The target was a CHAD domain-containing protein from Gammaproteobacteria, possibly a single domain of it, and the starting design was a helical minibinder of 64 residues.

Target sequence: MTGFIDELLAEVIGQQVALMSAVARLEARTDGEALHDLRIALRRLRSLLRPIRGVPGVEELEHAAAEVGRLSGPIRDLEVLLPALAAEGLRDALAVRRPVLESGYVAVLASQPLHRLQLCLDVWPALLRTAQRHAVLDGLHGRVRKRLRRQWKTLRAELADTTYEHWHPLRLRIKRVRYGLEAYPHDCSIPGSLLAPLKAAQSALGDWHDLEQWLLRCQREPDLAPVREVWTARFELARERAGRALSTLQQALAGH

Starting design: MTKRQRRAKIINLAMRVFLAQNFGGDFIDWFSKRSGLKGLSPEDFEGMDAEEILAELFRRFDND

In silico complex, binder last:
Amino acid sequence: MTGFIDELLAEVIGQQVALMSAVARLEARTDGEALHDLRIALRRLRSLLRPIRGVPGVEELEHAAAEVGRLSGPIRDLEVLLPALAAEGLRDALAVRRPVLESGYVAVLASQPLHRLQLCLDVWPALLRTAQRHAVLDGLHGRVRKRLRRQWKTLRAELADTTYEHWHPLRLRIKRVRYGLEAYPHDCSIPGSLLAPLKAAQSALGDWHDLEQWLLRCQREPDLAPVREVWTARFELARERAGRALSTLQQALAGH
Amino acid sequence: MTKRQRRAKIINLAMRVFLAQNFGGDFIDWFSKRSGLKGLSPEDFEGMDAEEILAELFRRFDND
Repeated sequence: MTGFIDELLAEVIGQQVALMSAVARLEARTDGEALHDLRIALRRLRSLLRPIRGVPGVEELEHAAAEVGRLSGPIRDLEVLLPALAAEGLRDALAVRRPVLESGYVAVLASQPLHRLQLCLDVWPALLRTAQRHAVLDGLHGRVRKRLRRQWKTLRAELADTTYEHWHPLRLRIKRVRYGLEAYPHDCSIPGSLLAPLKAAQSALGDWHDLEQWLLRCQREPDLAPVREVWTARFELARERAGRALSTLQQALAGH
Repeated sequence: MTKRQRRAKIINLAMRVFLAQNFGGDFIDWFSKRSGLKGLSPEDFEGMDAEEILAELFRRFDND
């Protein structure tokens, strides 16, 4: 019978392997999904770690993973942006930004936070097993369930007010709740009827947020001016879809 | 401080010692002072892997 600590360690090691694979593929430059997969592994790792804050070694793991996320985020944003610029025919804007992408890959791969994260992951299994042997992890499973329940409870309360000014915090809370469910699917008590509305709200708010960020880029980067009108139109559609997804989620929540 | 809390600090310190061996020793002194676990220097753990560091730190600090 596999216990909670065994499953937790297996999941963290699984994300370590996924991270190592993505790093090797990014180094090789032969795989266009490598940075995306690296960031998926980081996100999944952070989702496993958040409910176990206070466990030995977790602070160092979280700090390193968060720093890799901060370094890699803008580079991933460029990866997504460049095809969109190509689709709109902005060849000069694309050409100026492509070298920044390559420099970004080099910077992520050579970064101290990535190296530190890999070292933390290498030793953390020994730390976790030592903590287990010395009864440091007693009650951990119950604490994880309680923390996941608290996150869900907080989201339920925040969904009482979906005015536009609250959309950025709501987006982050919805992501945290959904990623917690992904990381600990047997320890979350979210009603099954809410899973699809939550997924739809996360997706719609993601699209809205991404287009808002692209429009902010247009303000800072004058060579993007030609796409401003098209992206404004897409943003307004994304905003409307996000409002409907939040309303559907609120209505589904009211039935529980 | 409870025995569980002390053991958790010892295990956290082992992570920091291992990292200091790869990034520099002043980190260990800073962390030792902050953690309340005294008398550590990077030289004490030179050449040790993570399990050896854990064993040595427990030997030093889990005897109260």

The binder lay against a largely nonpolar patch formed by the target's L119, C120, V123, A126, L127, T130 and A131, beside a loop holding P56 and G57. Binder helix 1 supplied I11, M15, F18, L19 and F23, while helix 3 added A50, L54 and F58. At the edge, the binder's N12 and R16 made polar contacts with the target's G57, E59 and E60.

All structures and changes in binding described here came from computation, not measurement. Each trial mutated the best design so far, called the reference, and was compared with it.

Trial 1 combined R4M on helix 1 with E51K and L54G on helix 3. R4 had rested on the target's V136, near the like-charged R143. E51 had grazed A126, and L54 had packed against A126, L127 and T130. The predicted effect was strongly negative, and no reliable pose emerged. Glycine removes a packing side chain and tends to destabilize helices, which made L54G a plausible cause, though it was not tested alone.

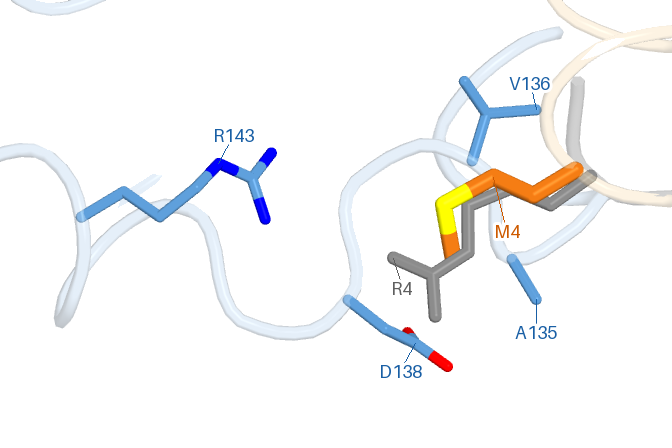
R4M near the target's A135, V136, D138 and R143, with the old side chain gray, the new one orange and target residues blue. These views use one predicted model apiece and draw its polar contacts as dashes; the discussion ignores those that don't recur across predictions.

Trial 2 introduced A8Y, M15F and L54A. A8 had lightly brushed the target's P56 and V136, M15 had sat among E60, C120, V123 and L127, and L54 had covered A126, L127 and T130. The variant ranked far worse and could not be placed with confidence. The rigid rings may have crowded helix 1, while alanine may have left a gap under helix 3.

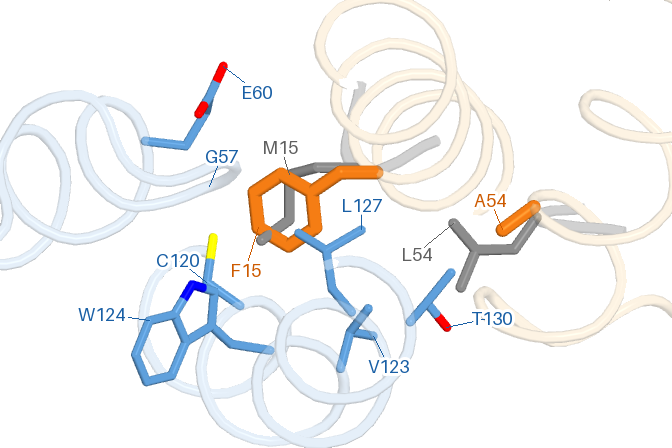
M15F and L54A with the target's E60, C120, V123, L127 and T130.

Trial 3 made R16L on helix 1 and F27Q and K33R on helix 2. R16 had formed salt bridges with the target's E59 and E60, whereas F27 and K33 had no lasting target contact. This variant outperformed the reference in silico and replaced it, carrying all three mutations forward. L16 still packed on E60, and Q27 and R33 stayed clear of the target. The contacts did not explain the gain, although exposed salt bridges often contribute little because water competes for the charges.

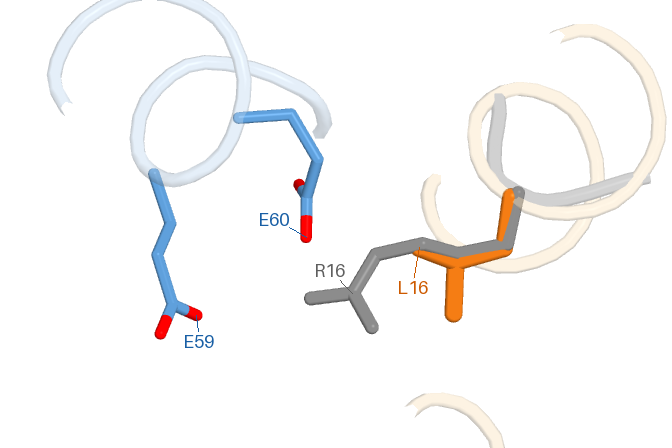
R16L beside the target's E59 and E60.

Trial 4 paired M15V with L54T. In the new reference, M15 had reached the target's G57, E60, C120, V123, W124 and L127, and L54 still lay on A126, L127 and T130. The modelled interface deteriorated. V15 retained only E60 and L127, and T54 scarcely met L127 and T130. The binder's F58 also lost T130, though E51 gained A126. Both replacements are short and branch near the backbone, so they probably could not reach as far into the patch.

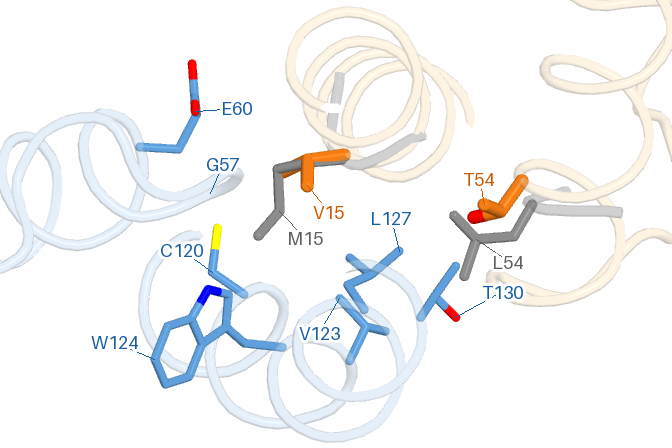
M15V and L54T among the target's E60, C120, V123, W124, L127 and T130.

Trial 5 tested N12Q and A50I. N12 had packed on the target's P56 and hydrogen-bonded to the backbone of G57, while A50 had touched V123. The pair was computed to be favorable, and this variant became the reference. Q12 gave up P56 but kept the G57 bond and added one to E60. I50 extended to L127 as well as V123, while M15 lost W124. Longer reach at either position could have helped, and the credit could not be divided.

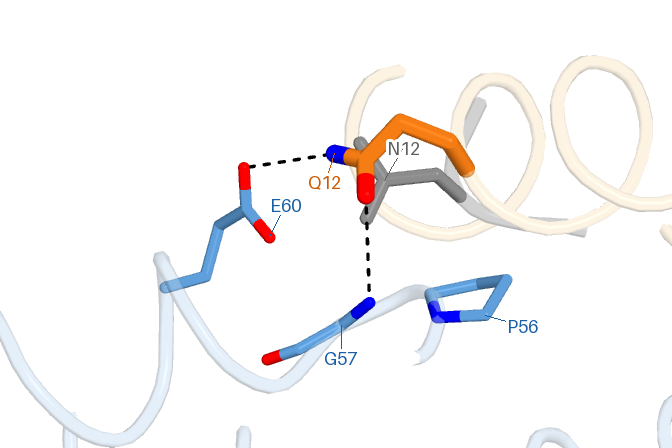
N12Q with the target's P56, G57 and E60.

Trial 6 brought together F18R, L54E and F58M. F18 had covered the target's L119 and V123, L54 had packed on A126, L127 and T130, and F58 had leaned on T130 and H134. The variant underperformed by a wide margin in silico. R18 kept only L119, E54 lost A126 while hydrogen-bonding to T130, and M58 made no persistent contact. The cost of placing charges on a nonpolar surface probably outweighed that bond and some new packing elsewhere.

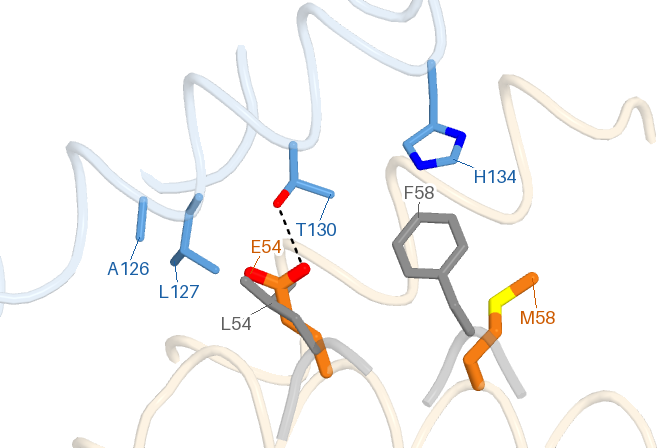
L54E and F58M facing the target's A126, L127, T130 and H134.

Trial 7 changed helix 1 with L19T and F23W. L19 had touched the target's E60 and C120, and F23 had spread across Q112, H115, R116 and L119. The predicted effect was negative. T19 only skimmed L119 and C120, and W23 held just R116. The binder's Q12 also lost its G57 bond, and L54 lost L127. Threonine seemed too short, and the larger tryptophan ring apparently could not settle where phenylalanine had.

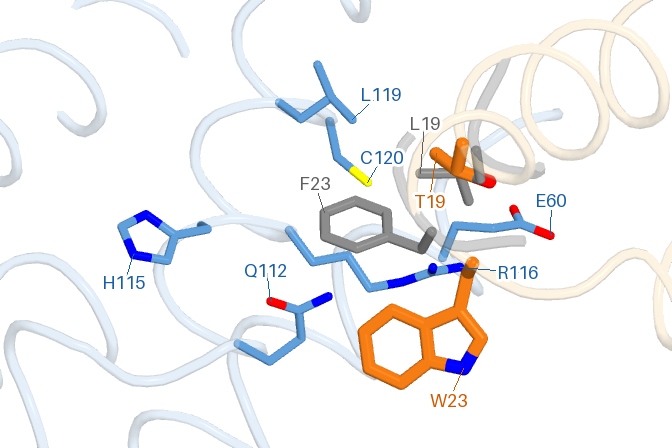
F23W and L19T with the target's E60, Q112, H115, R116, L119 and C120.

Trial 8 placed Q5E on helix 1 and S32L on helix 2, where neither original residue had a steady target contact. The ranking was essentially unchanged, so the reference stayed. E5 and L32 made no steady contacts either, which probably explained why such different chemistry was tolerated.

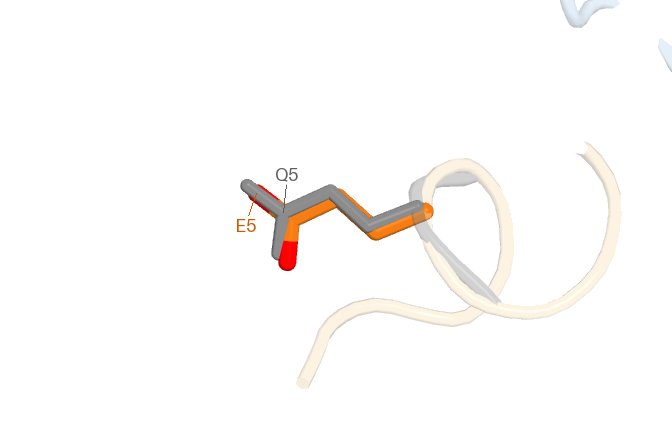
Q5E, with no target residue near enough to be drawn.

Trial 9 added two acids, N22E and Q27E. N22 had packed on the target's L119, and Q27 had been clear of the interface. The predicted effect was neutral, and neither mutation was kept. E22 retained L119 and both packed on and hydrogen-bonded to H115, while E27 remained out of contact. A bond at the rim may do little more than replace one with water.

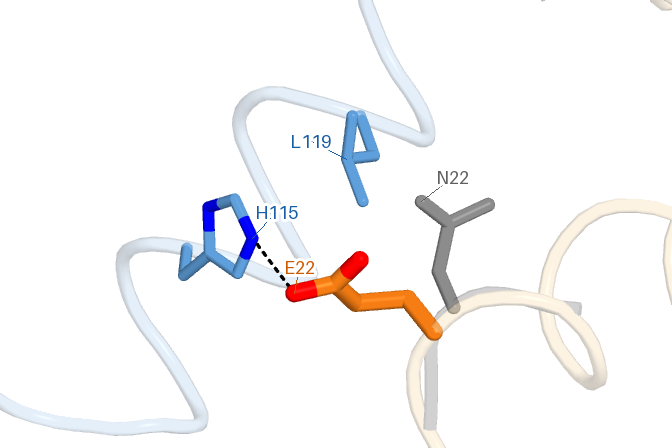
N22E next to the target's H115 and L119.

Trial 10 introduced tyrosine through M15Y, L19Y and F58Y. M15 had nestled among the target's G57, E60, C120, V123 and L127, L19 had met E60 and C120, and F58 had met T130 and H134. The combination was computed to be highly unfavorable, with no dependable pose. Positions 15 and 19 lie a helical turn apart, so bulky rings at both may have kept helix 1 from seating.

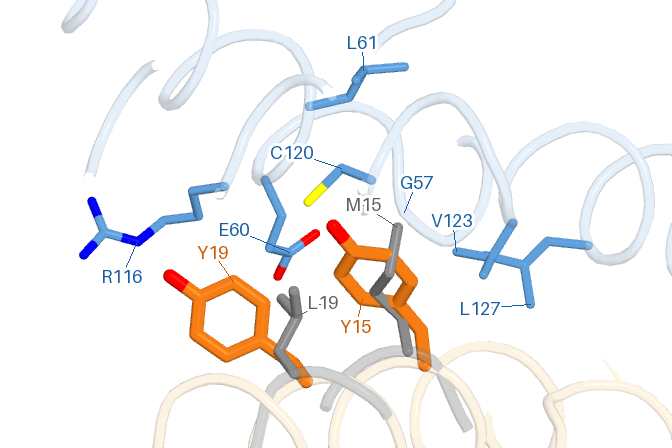
M15Y and L19Y amid the target's G57, E60, R116, C120, V123 and L127.

Trial 11 combined F18L, F23W and I50D. F18 had lain on the target's L119 and V123, F23 on Q112, H115, R116 and L119, and I50 on V123 and L127. The variant ranked worse. L18 shifted to V123 and L127, W23 again held only R116, and D50 hardly reached A126. The binder's R34 gained salt bridges with E59 and E60, but Q12 lost its E60 bond. Poorer packing at positions 23 and 50 was a likely reason.

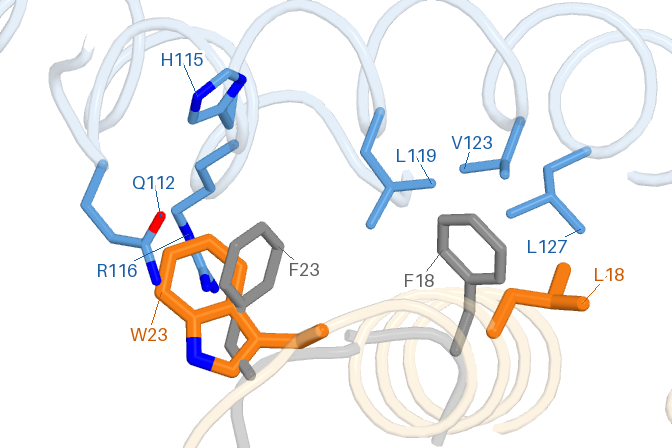
F23W and F18L with the target's Q112, H115, R116, L119, V123 and L127.

Trial 12 shortened side chains with R7A, F18V and I50V. R7 had packed on the target's H134, F18 on L119 and V123, and I50 on V123 and L127. The variant performed about as well as the reference in silico and was not adopted. A7 and V18 preserved their predecessors' contacts, while V50 kept V123 alone. These positions appeared to accept smaller nonpolar residues.

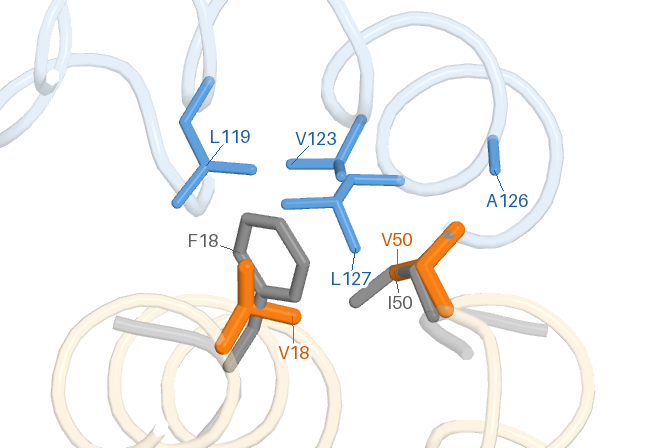
I50V and F18V against the target's L119, V123, A126 and L127.

Trial 13 made Q12N, M15Q and F18V. Q12 had hydrogen-bonded to the target's G57 and E60, M15 had stretched from these to C120, V123 and L127, and F18 had covered L119 and V123. The modelled interface held about level, leaving the reference in place. N12 returned to P56 and kept the G57 bond, and V18 touched only L119. Q15 packed on G57, E60 and L127 and bonded to the G57 backbone. Unbranched near the backbone, uncharged and close to methionine in length, glutamine may have offset lost packing with that bond.

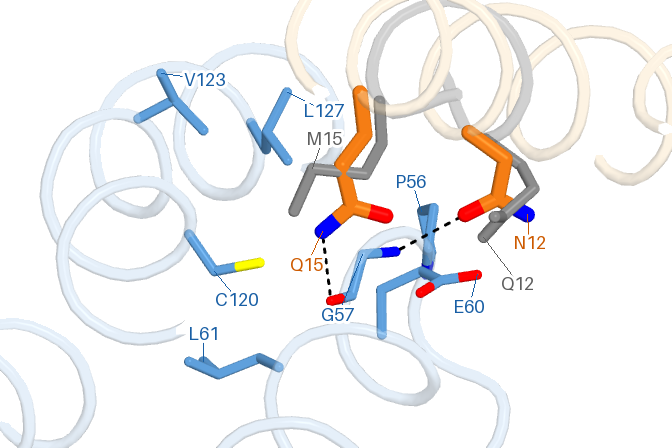
M15Q and Q12N near the target's P56, G57, E60, C120, V123 and L127.

Trial 14 exchanged nonpolar residues through I11L, I50M and F58L. I11 had contacted the target's P56, L127, T130 and A131, I50 had contacted V123 and L127, and F58 had contacted T130 and H134. The ranking barely moved, and the mutations were dropped. L11 and M50 both lost L127, and L58 kept only H134, while the binder's R7 gained a hydrogen bond to the H134 backbone. The patch probably remained adequately covered.

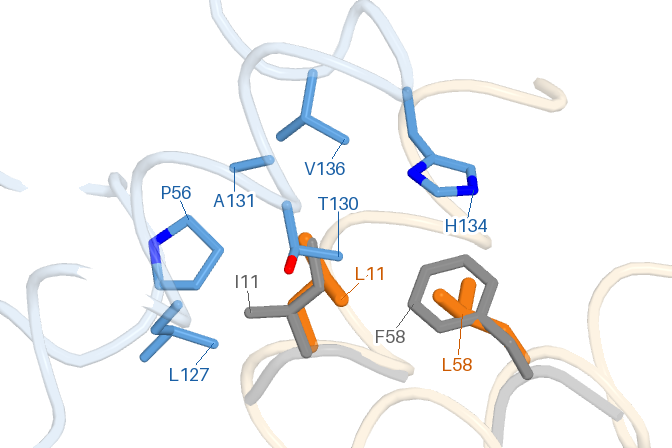
I11L and F58L with the target's P56, L127, T130, A131 and H134.

Trial 15 tested Q12L, M15K and F58Y. Q12 had bonded to the target's G57 and E60, M15 had filled the space between these and C120, V123 and L127, and F58 had rested on T130 and H134. The predicted effect was sharply negative, and no trustworthy pose was found. Leucine cannot form side-chain hydrogen bonds, and lysine, unlike glutamine, would bring a charge into the mostly nonpolar site at position 15. Either could have contributed, as could Y58.

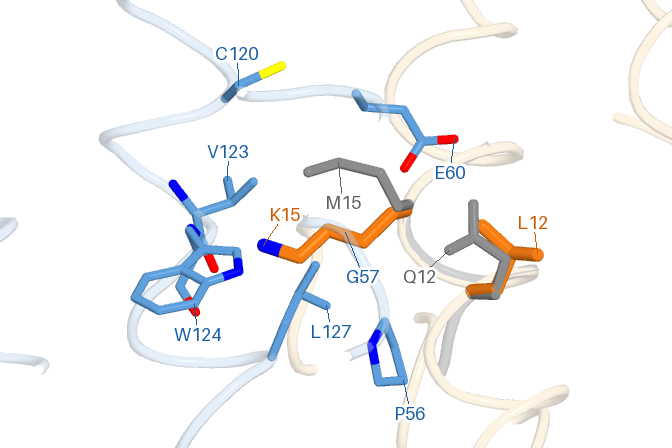
M15K and Q12L laid onto the earlier design's pose, with the target's P56, G57, E60, C120, V123 and L127.

Trial 16 combined F18L, E51D and F58Y. F18 had packed on the target's L119 and V123, E51 had grazed A126, and F58 had packed on T130 and H134. The variant underperformed in silico. All three replacements kept those contacts, although the binder's M15 lost G57 and L54 lost A126. A subtle shift in seating was possible, but the contacts offered no clear explanation.

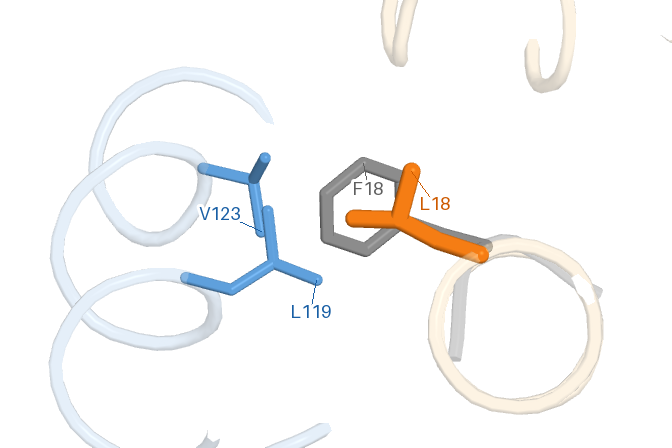
F18L over the target's L119 and V123.

Trial 17 paired A8V with L19R. A8 had touched the target's V136, and L19 had packed on E60 and C120. The modelled interface deteriorated. V8 still met V136, but R19 lost the leucine's packing and sat near the target's R116. The binder's M15 also lost G57, and F23 lost Q112. Repulsion between the arginines, together with the lost packing, was the likeliest reason.

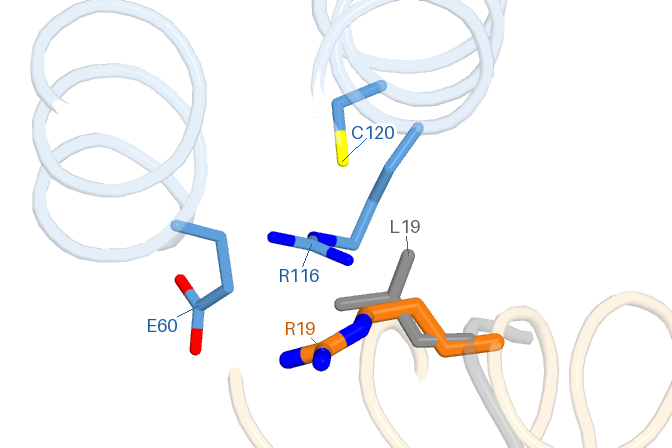
L19R near the target's E60, R116 and C120.

The best design overall came from trial 5 and carried N12Q, R16L, F27Q, K33R and A50I. It ranked better than the starting design, and its interface was predicted with confidence.

Final design: MTKRQRRAKIIQLAMLVFLAQNFGGDQIDWFSRRSGLKGLSPEDFEGMDIEEILAELFRRFDND

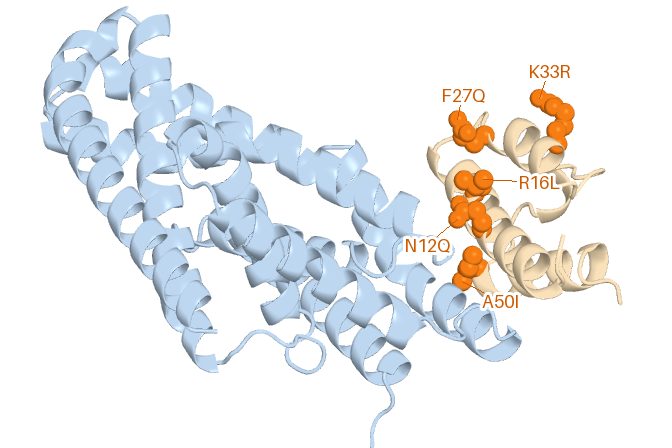
The whole final complex, with the target pale blue, the binder pale orange and side chains that differ from the start as orange spheres.

For this target, the predictions favored close nonpolar packing along the surface from L119 to H134. Because mutations came in groups, the preferences at individual positions were inferences. Binder position 15 appeared to need a long, flexible, uncharged side chain, with methionine retained and glutamine tolerated. Leucine suited positions 19 and 54, and phenylalanine suited 23, since every variant that replaced any of them ranked worse. Position 12 favored an amide able to bond to the target's G57 backbone.

There was more latitude at binder position 11 (isoleucine or leucine), 50 (isoleucine, valine or methionine), 18 (phenylalanine or valine) and 58 (phenylalanine or leucine), although variants with leucine at 18, or methionine or tyrosine at 58, fared worse. Position 16 did not need its salt bridges. The predictions argued against aromatic rings at 15, tryptophan at 23, short side chains at 54, charges on the nonpolar patch, and a positive charge at 19 beside the target's R116.